Target, the bacterial ATP synthase epsilon chain: MAAYQCDIVTPEAQLYSSEAEMVVVPGVEGEMGFLKGHEPLVSALADGDVRIKNPGSDEVTHIVVQGGYVQVSGHKVIILADRAKAKADIDVADAKAKLADVEAKLAGMSAEEAAKTTLPADKAWYEVLVKVAQAA

Starting design, an 85-residue minibinder: DERIESYKILPLEEALDELDRAIERVDSGEVRIASVLVIVEYKEGPPEIFQAPVGDNADALKKLFKAVEKADDSKVRRVWVLIIV

A model of the two together, with the target as the first chain:
């Protein structure tokens, strides 16, 4: 199967840069899969699991993203995210502890106060980390 | 091979500053930019997506700048700027 370049980046770092046979992203209106030669597209992503099928292998790489867009061309897919983490690197107990801490802080705030902080985004981030880490 | 030179998420004014600096670098010959992607994310409604193949001169990038500059800042949540060299 033909391979093409896949990059996943945040403003802080490049989280993934390798060839892929297929990339599945959590589009805001549903999952989208891309093969080499897919027509050009830019689309918004939901928070969730990006799945990358490695060349010549049954291995699938999982990268969790928050806040993002995908840019597709015929020879490259670039995933632009606010935050990203490899599923393999998720410490579920730590993510759950951080989620509980964020929830406790939010419980003491109005929605207006919370909107001025990163806590709503932090909550959503830890929620998606836990969800993906616990998915079999 | 093309590579990501810059990826930033910025307020509209800072995104325009970033694009203006990119234009200056191309005009001066400091860098050859392959392409620029700008996504204007609004507080409500769908984003606006702007793409420019650049190359040897900044004409397409200047046109992209003018299009992005038209966005109503009060409605903009943030702007995504991707520069590929």
């Amino acid at each position: 199967m033909a391979a093409y370049q896949c990059d996943i980046v945040t403003p802080e770092a490049q989280l993934y840069s390798s060839e892929a046979e297929m990339v599945v992203v959590p589009g805001v209106e549903g999952e989208m899969g891309f093969l080499k030669g897919h027509e050009p597209l830019v689309s918004a992503l939901a928070d969730g699991d990006v799945r990358i099928k490695n060349p010549g292998s049954d291995e699938v790489t999982h990268i969790v993203v928050q806040g993002g867009y995908v840019q597709v061309s015929g020879h490259k897919v670039i995933i632009l995210a606010d935050r990203a983490k490899a599923k393999a690197d998720i410490d579920v107990a730590d993510a759950k502890a951080k989620l509980a801490d964020v929830e406790a802080k939010l419980a003491g705030m109005s929605a207006e106060e919370a909107a001025k902080t990163t806590l709503p985004a932090d909550k959503a981030w830890y929620e998606v980390l836990v969800k993906v880490a616990q998915a079999a | 091979d093309e590579r990501i030179e810059s990826y930033k998420i910025l307020p509209l004014e800072e995104a325009l500053d970033e694009l203006d600096r990119a234009i200056e670098r191309v005009d001066s010959g400091e860098v050859r930019i392959a392409s620029v992607l700008v996504i204007v994310e609004y507080k409500e409604g769908p984003p606006e997506i702007f793409q420019a193949p650049v190359g040897d001169n900044a004409d397409a990038l200047k046109k992209l700048f003018k299009a992005v500059e038209k966005a109503d800042d009060s409605k903009v949540r943030r702007v995504w700027v991707l520069i590929i060299v």

The site lies mostly on the target's strands. Val9, Ile78, Leu80 and the loop residue Pro11 offer nonpolar surface, as do Val42 and the ring of Tyr69. Polar partners on the target include Asp7, Gln71, Lys76, Asp82 and exposed backbone groups. The structures are computed, and every verdict on binding comes from a calculated interface score rather than an experiment. Each mutant is made from and compared with the baseline, the best design so far.

## Mutant 1

Problem: How does I49M, in the binder's third strand, affect predicted affinity?

Solution: It falls. Ile49 rests against target Val42, and methionine keeps that contact while also reaching target Tyr69. The added contact does not explain the loss, though a flexible side chain may cost more to hold in place than a branched one.

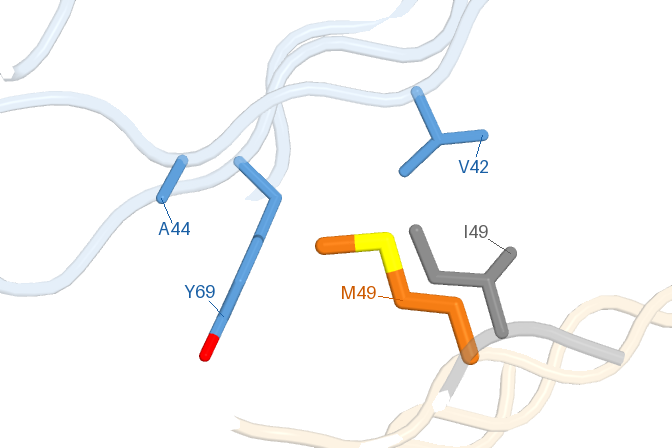
I49M beside target Val42, Ala44 and Tyr69, with the old side chain gray, the new one orange and target residues blue. Only one of the repeated predictions is pictured each time, with dashes for its possible hydrogen bonds; the text goes by what most predictions agree on, which may be fewer bonds.

## Mutant 2

Problem: What happens when I4F and Y7W enlarge two side chains in the first strand?

Solution: Predicted affinity falls sharply. Ile4 lies against target Asp7, Val9 and Ile78, whereas phenylalanine only grazes target Lys76. Trp7 keeps the tyrosine's contacts with target Val9, Thr10, Pro11 and Leu80 but loses its hydrogen bond to the target's Ala81 backbone. The larger side chains may fit poorly, although their effects cannot be separated.

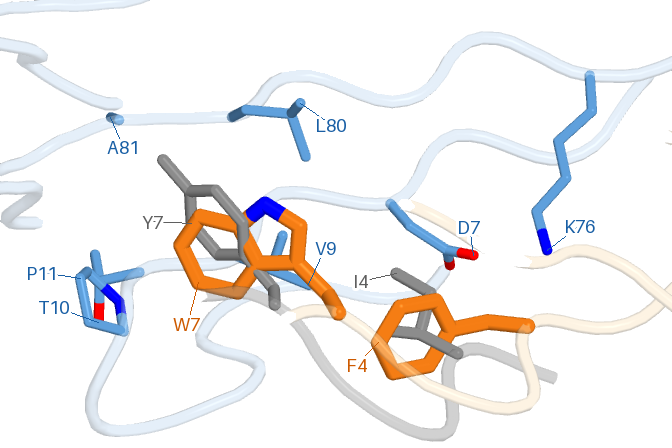
I4F and Y7W near target Asp7, Val9, Pro11, Lys76 and Ala81.

## Mutant 3

Problem: I9E puts a negative charge in the first strand. How does it rank?

Solution: It is inferior by the score. Ile9 contacts target Pro11 and Asp82, while glutamate just brushes Pro11. Binder Tyr7 also loses its hydrogen bond. A carboxylate is probably a poor neighbour for both a proline ring and another acid.

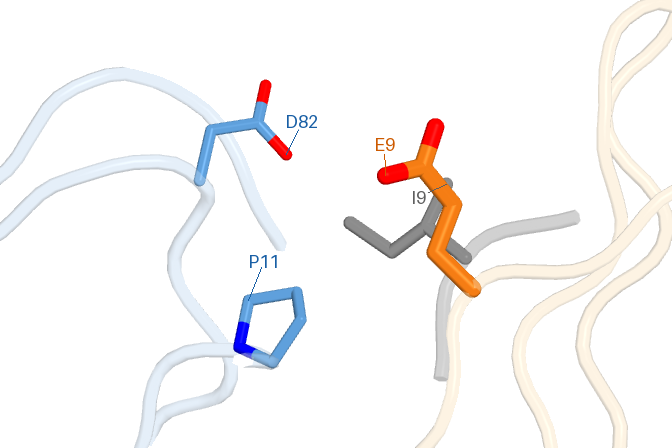
I9E beside target Pro11 and Asp82.

## Mutant 4

Problem: What does L82R do in the fourth strand?

Solution: Predicted affinity falls. Leu82 touches target Ile78 and Leu80. Arginine keeps the Leu80 contact and hydrogen-bonds to target Gln71, but leaves Ile78, and binder Leu37 loses touch with Gln71. The new bond apparently does not repay the lost nonpolar packing.

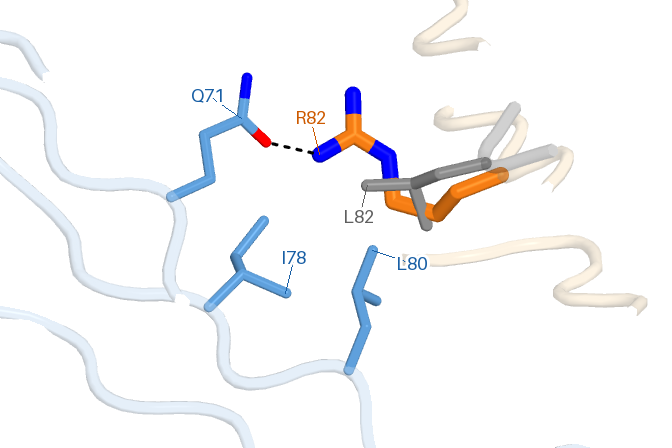
L82R with target Gln71, Ile78 and Leu80.

## Mutant 5

Problem: Y7A and L37V both shrink side chains. What is the result?

Solution: The mutant is inferior by the score. Ala7 makes only faint contact with target Val9, Thr10, Pro11 and Leu80 and lacks the tyrosine's hydrogen bond. Val37 scarcely reaches target Gln71, where leucine sits snugly. Either shortened side chain could be responsible.

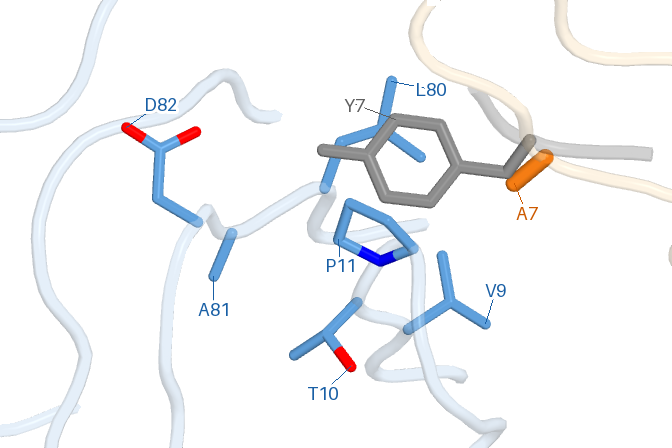
Y7A facing target Val9, Thr10, Pro11 and Leu80.

## Mutant 6

Problem: How does the design fare with Y7R and I49V?

Solution: Predicted affinity rises, and both replacements enter the baseline. Arg7 gives up the tyrosine's contact with target Leu80 and bond to Ala81, instead lying along target Val9 and Ala13 and hydrogen-bonding to the backbone of Thr10 and Pro11. Val49 retains contact with target Val42 and, like isoleucine, suits a strand. Binder Glu41 also gains a hydrogen bond to target Tyr69, though that appears in some inferior mutants too. Neither replacement can take the credit alone.

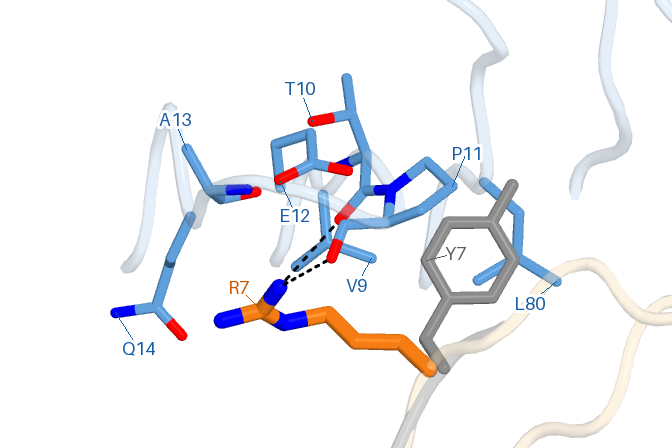
Y7R alongside target Val9, Thr10, Pro11 and Ala13.

## Mutant 7

Problem: What does L82R do with Arg7 and Val49 in the binder?

Solution: Predicted affinity falls steeply. Arginine again trades the leucine's contact with target Ile78 for a hydrogen bond to target Gln71. Binder Leu37 loses nothing this time, which points to position 82 itself and its nonpolar neighbours as the likely cause.

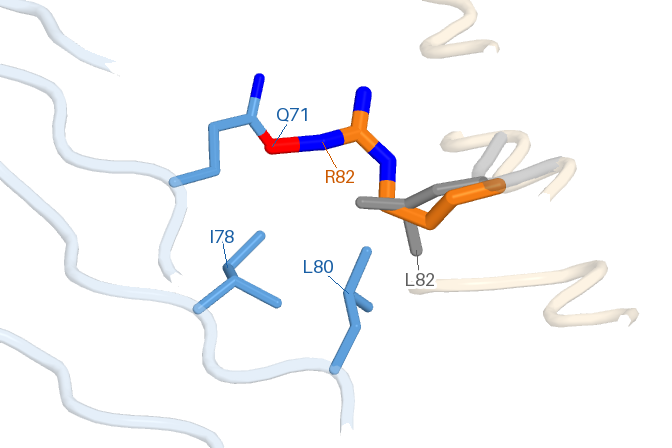
L82R among target Gln71, Ile78 and Leu80.

## Mutant 8

Problem: R7Y restores tyrosine, and Q51E turns an amide into an acid. How does the pair compare?

Solution: By the score, it is inferior. Tyr7 recovers its starting contacts, but Glu51 loses the glutamine's hydrogen bond to target Gln71, and binder Glu41 disengages from target Tyr69. Glutamine can both donate and accept hydrogen bonds, whereas glutamate only accepts. That may matter, but Q51E is not tested alone.

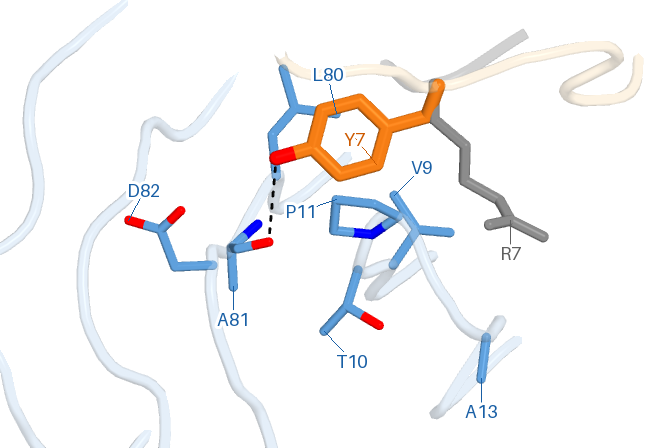
R7Y with target Val9, Thr10, Pro11, Leu80 and Ala81.

## Mutant 9

Problem: What follows from R7K together with I9A?

Solution: A large fall in predicted affinity. Lys7 touches target Val9, Ala13 and Gln14 without the arginine's backbone hydrogen bonds. Ala9 still meets target Pro11, but binder Ile4 loses target Val9 and Ile78. Keeping the positive charge seems insufficient to preserve the first strand's fit in this pair.

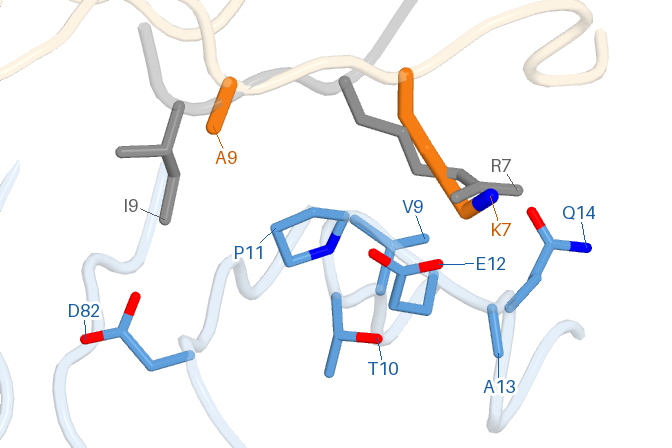
R7K and I9A near target Val9, Pro11, Ala13 and Gln14.

## Mutant 10

Problem: R7E reverses a charge and Q51R adds one. Where does this mutant stand?

Solution: It is far inferior by the score. Glu7 contacts target Val9, Thr10 and Leu80 and bonds to the Thr10 backbone, but no longer to that of Pro11. Arg51 loses the hydrogen bond to target Gln71. Binder Glu2 and Ile84 also lose interactions with target Lys76 and Ile78, respectively, so the damage may be spread across the interface.

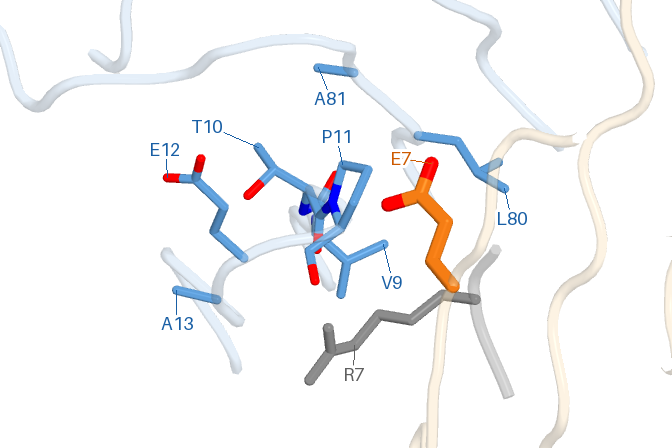
R7E beside target Val9, Thr10, Pro11 and Leu80.

## Mutant 11

Problem: How does predicted affinity respond to E2D and L82K?

Solution: It falls a long way. In a binder loop, Glu2 hydrogen-bonds to target His75 and has a backbone bond with target Lys76, while the shorter aspartate holds no lasting contact. Lys82 keeps target Ile78 and bonds to Gln71 but gives up Leu80. This fits the apparent cost of a charge at position 82, although E2D may contribute.

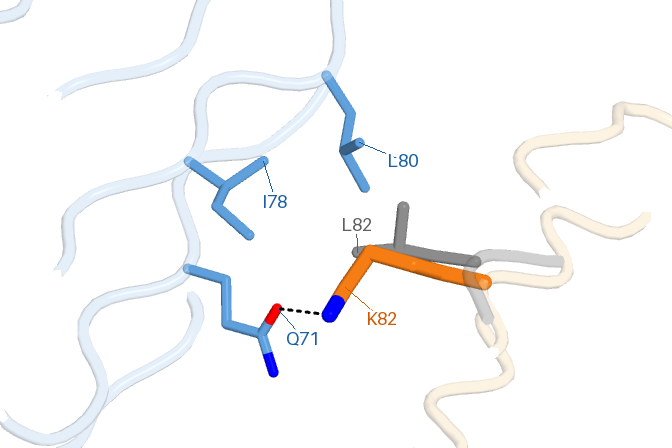
L82K with target Gln71, Ile78 and Leu80.

## Mutant 12

Problem: E41L makes a second-strand position nonpolar. What is the effect?

Solution: Predicted affinity falls sharply. Glu41 both lies against target Tyr69 and hydrogen-bonds to it, and leucine keeps only the packing. Binder Arg77 bonds to that tyrosine instead, while binder Glu2, Ile4 and Arg7 lose some interactions. This single replacement suggests that the glutamate's bond helps seat the whole binder.

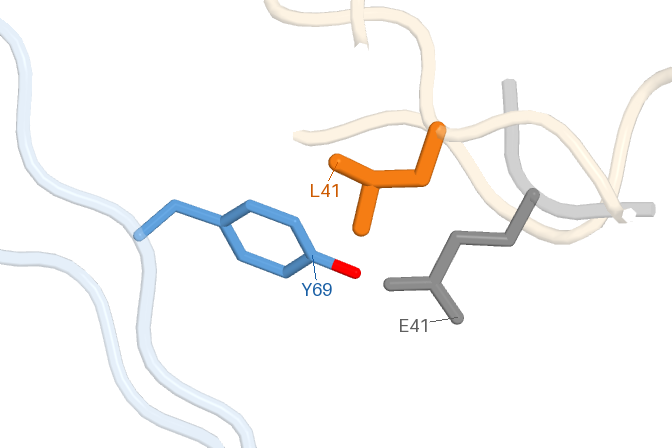
E41L against target Tyr69.

## Mutant 13

Problem: I84V trims a carbon from a fourth-strand side chain. How does it rank?

Solution: It is superior by the score and becomes the baseline. Ile84 sits against target Ile78, whereas valine only skims Ile78 and Lys76. The contacts do not explain the gain.

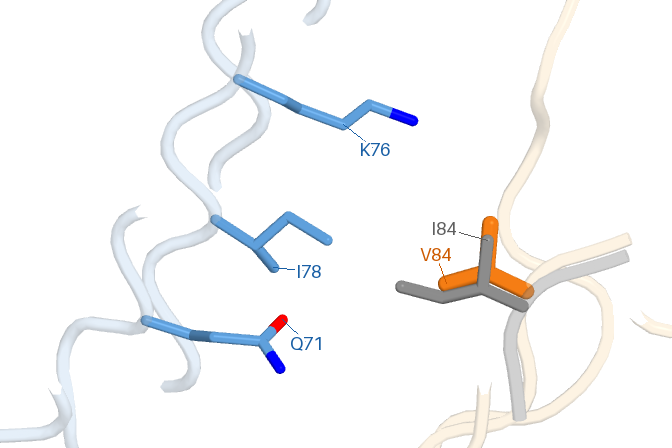
I84V near target Gln71, Lys76 and Ile78.

## Mutant 14

Problem: What does I4Y do on its own?

Solution: Predicted affinity falls. Tyrosine keeps contact with target Asp7 and Val9, adds a hydrogen bond to Asp7 and reaches Gln14, but loses Ile78. Phenylalanine at this position also misses target Ile78, suggesting that a branched aliphatic side chain fits better than a ring.

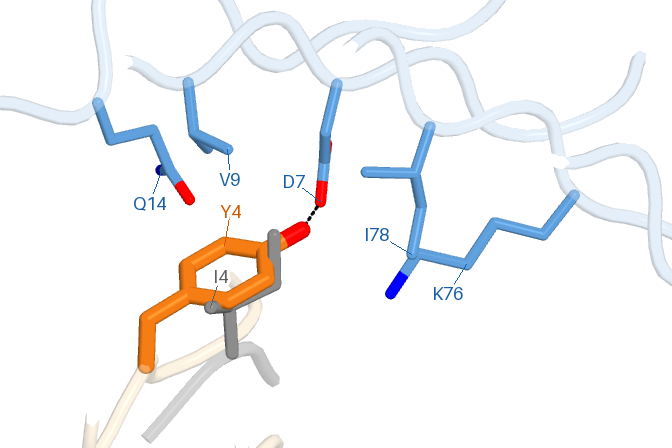
I4Y among target Asp7, Val9, Gln14 and Ile78.

## Mutant 15

Problem: How do E41I and Q51S perform together?

Solution: The pair is far inferior by the score. Ile41 touches target Tyr69 but cannot hydrogen-bond through its side chain, and Ser51 has no persistent contact to replace the glutamine's bond to target Gln71. The result agrees with E41L, though the share due to serine is unknown.

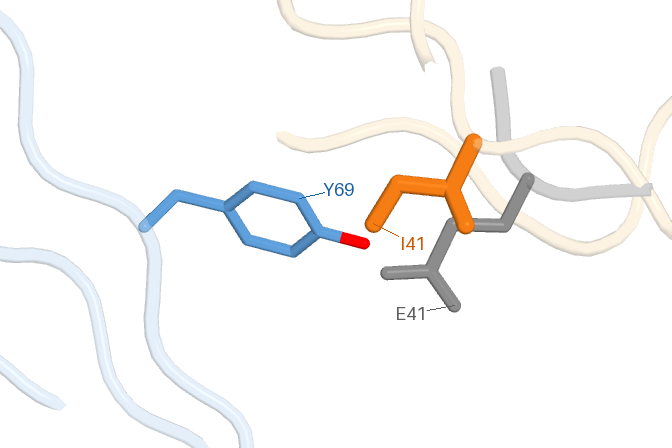
E41I beside target Tyr69.

## Mutant 16

Problem: E2R and V84S alter opposite ends of the binder's chain. What happens?

Solution: Predicted affinity falls steeply. In this baseline Glu2 only brushes target His75 and Lys76, and Arg2 keeps a faint touch on Lys76. Ser84 loses the valine's light contact with target Lys76 and Ile78. Such small changes hardly explain the loss; repulsion from the lysine or serine's weaker preference for strands might contribute.

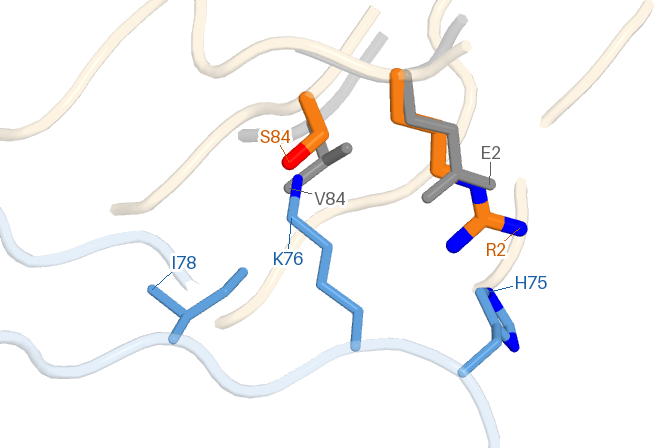
E2R and V84S near target His75, Lys76 and Ile78.

## Mutant 17

Problem: Where does the combination of I9V and L37S rank?

Solution: It is far inferior to the baseline by the score. Val9 preserves contact with target Pro11, while Ser37 swaps the leucine's packing against target Gln71 for a hydrogen bond. Binder Arg7 loses its bond to the Pro11 backbone. As at position 82, bonding to Gln71 may be a poor exchange for nonpolar bulk, but I9V could share the blame.

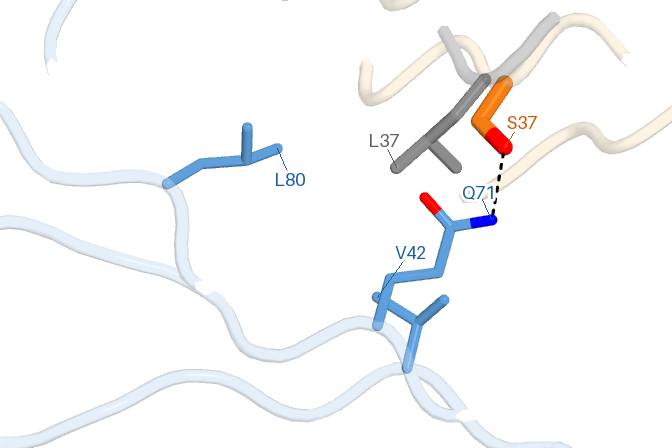
L37S with target Val42, Gln71 and Leu80.

## Mutant 18

Problem: What is the outcome when R7Y is paired with W80L in the fourth strand?

Solution: Predicted affinity rises, and both replacements are kept. Tyr7 exchanges the arginine's backbone hydrogen bonds for packing against target Val9, Thr10, Pro11 and Leu80. Binder Trp80 touches target Pro11, Tyr69, Leu80, Ala81 and Asp82, while the leucine replacing it meets only Tyr69. Since R7Y is inferior when paired with Q51E, its partner seems to matter. The smaller leucine may let the tyrosine settle better, but the contacts do not establish this, and neither replacement is isolated.

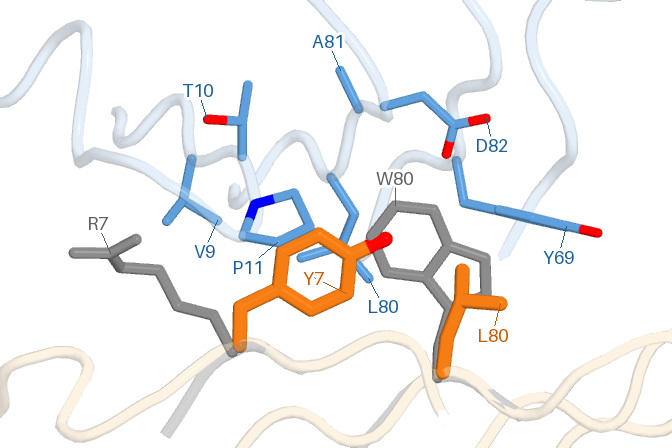
R7Y and W80L with target Val9, Thr10, Pro11, Tyr69 and Leu80.

## The resulting design

The best design of the series carries I49V, W80L and I84V, with position 7 back at tyrosine. It is far superior to the start by the score, and its interface is predicted with confidence.

Its sequence: DERIESYKILPLEEALDELDRAIERVDSGEVRIASVLVIVEYKEGPPEVFQAPVGDNADALKKLFKAVEKADDSKVRRVLVLIVV

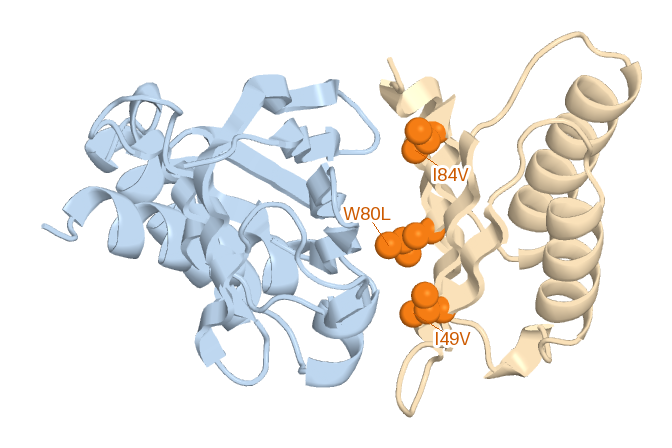
The whole final complex, with the target pale blue, the binder pale orange and side chains that differ from the start as orange spheres.

The predictions favor nonpolar cover for the target's Val9, Pro11, Ile78 and Leu80, supplied by binder Ile4, Tyr7, Ile9 and Leu82. Arginine is an alternative at position 7, where it bonds to the target's backbone. Around target Tyr69, the favored binder combines packing from Ile39, Pro47 and Leu80 with a hydrogen bond from Glu41, the best-supported polar interaction. Binder Leu37 and Gln51 similarly give target Gln71 both packing and a hydrogen bond. Compact valines suit binder position 49, against target Val42, and position 84. The best design also retains Glu2 near target Lys76 and a salt bridge from Arg78 to target Asp82, though no mutant tests that bridge.

The predictions disfavor aromatic rings at binder position 4, an acid at 9, methionine at 49, a positive charge at 82 and nonpolar replacements for Glu41. Paired replacements suggest, less firmly, keeping Glu2, Leu37 and Gln51. Above all, they favor preserving the nonpolar fit at positions 4 and 82 over trading it for an extra hydrogen bond.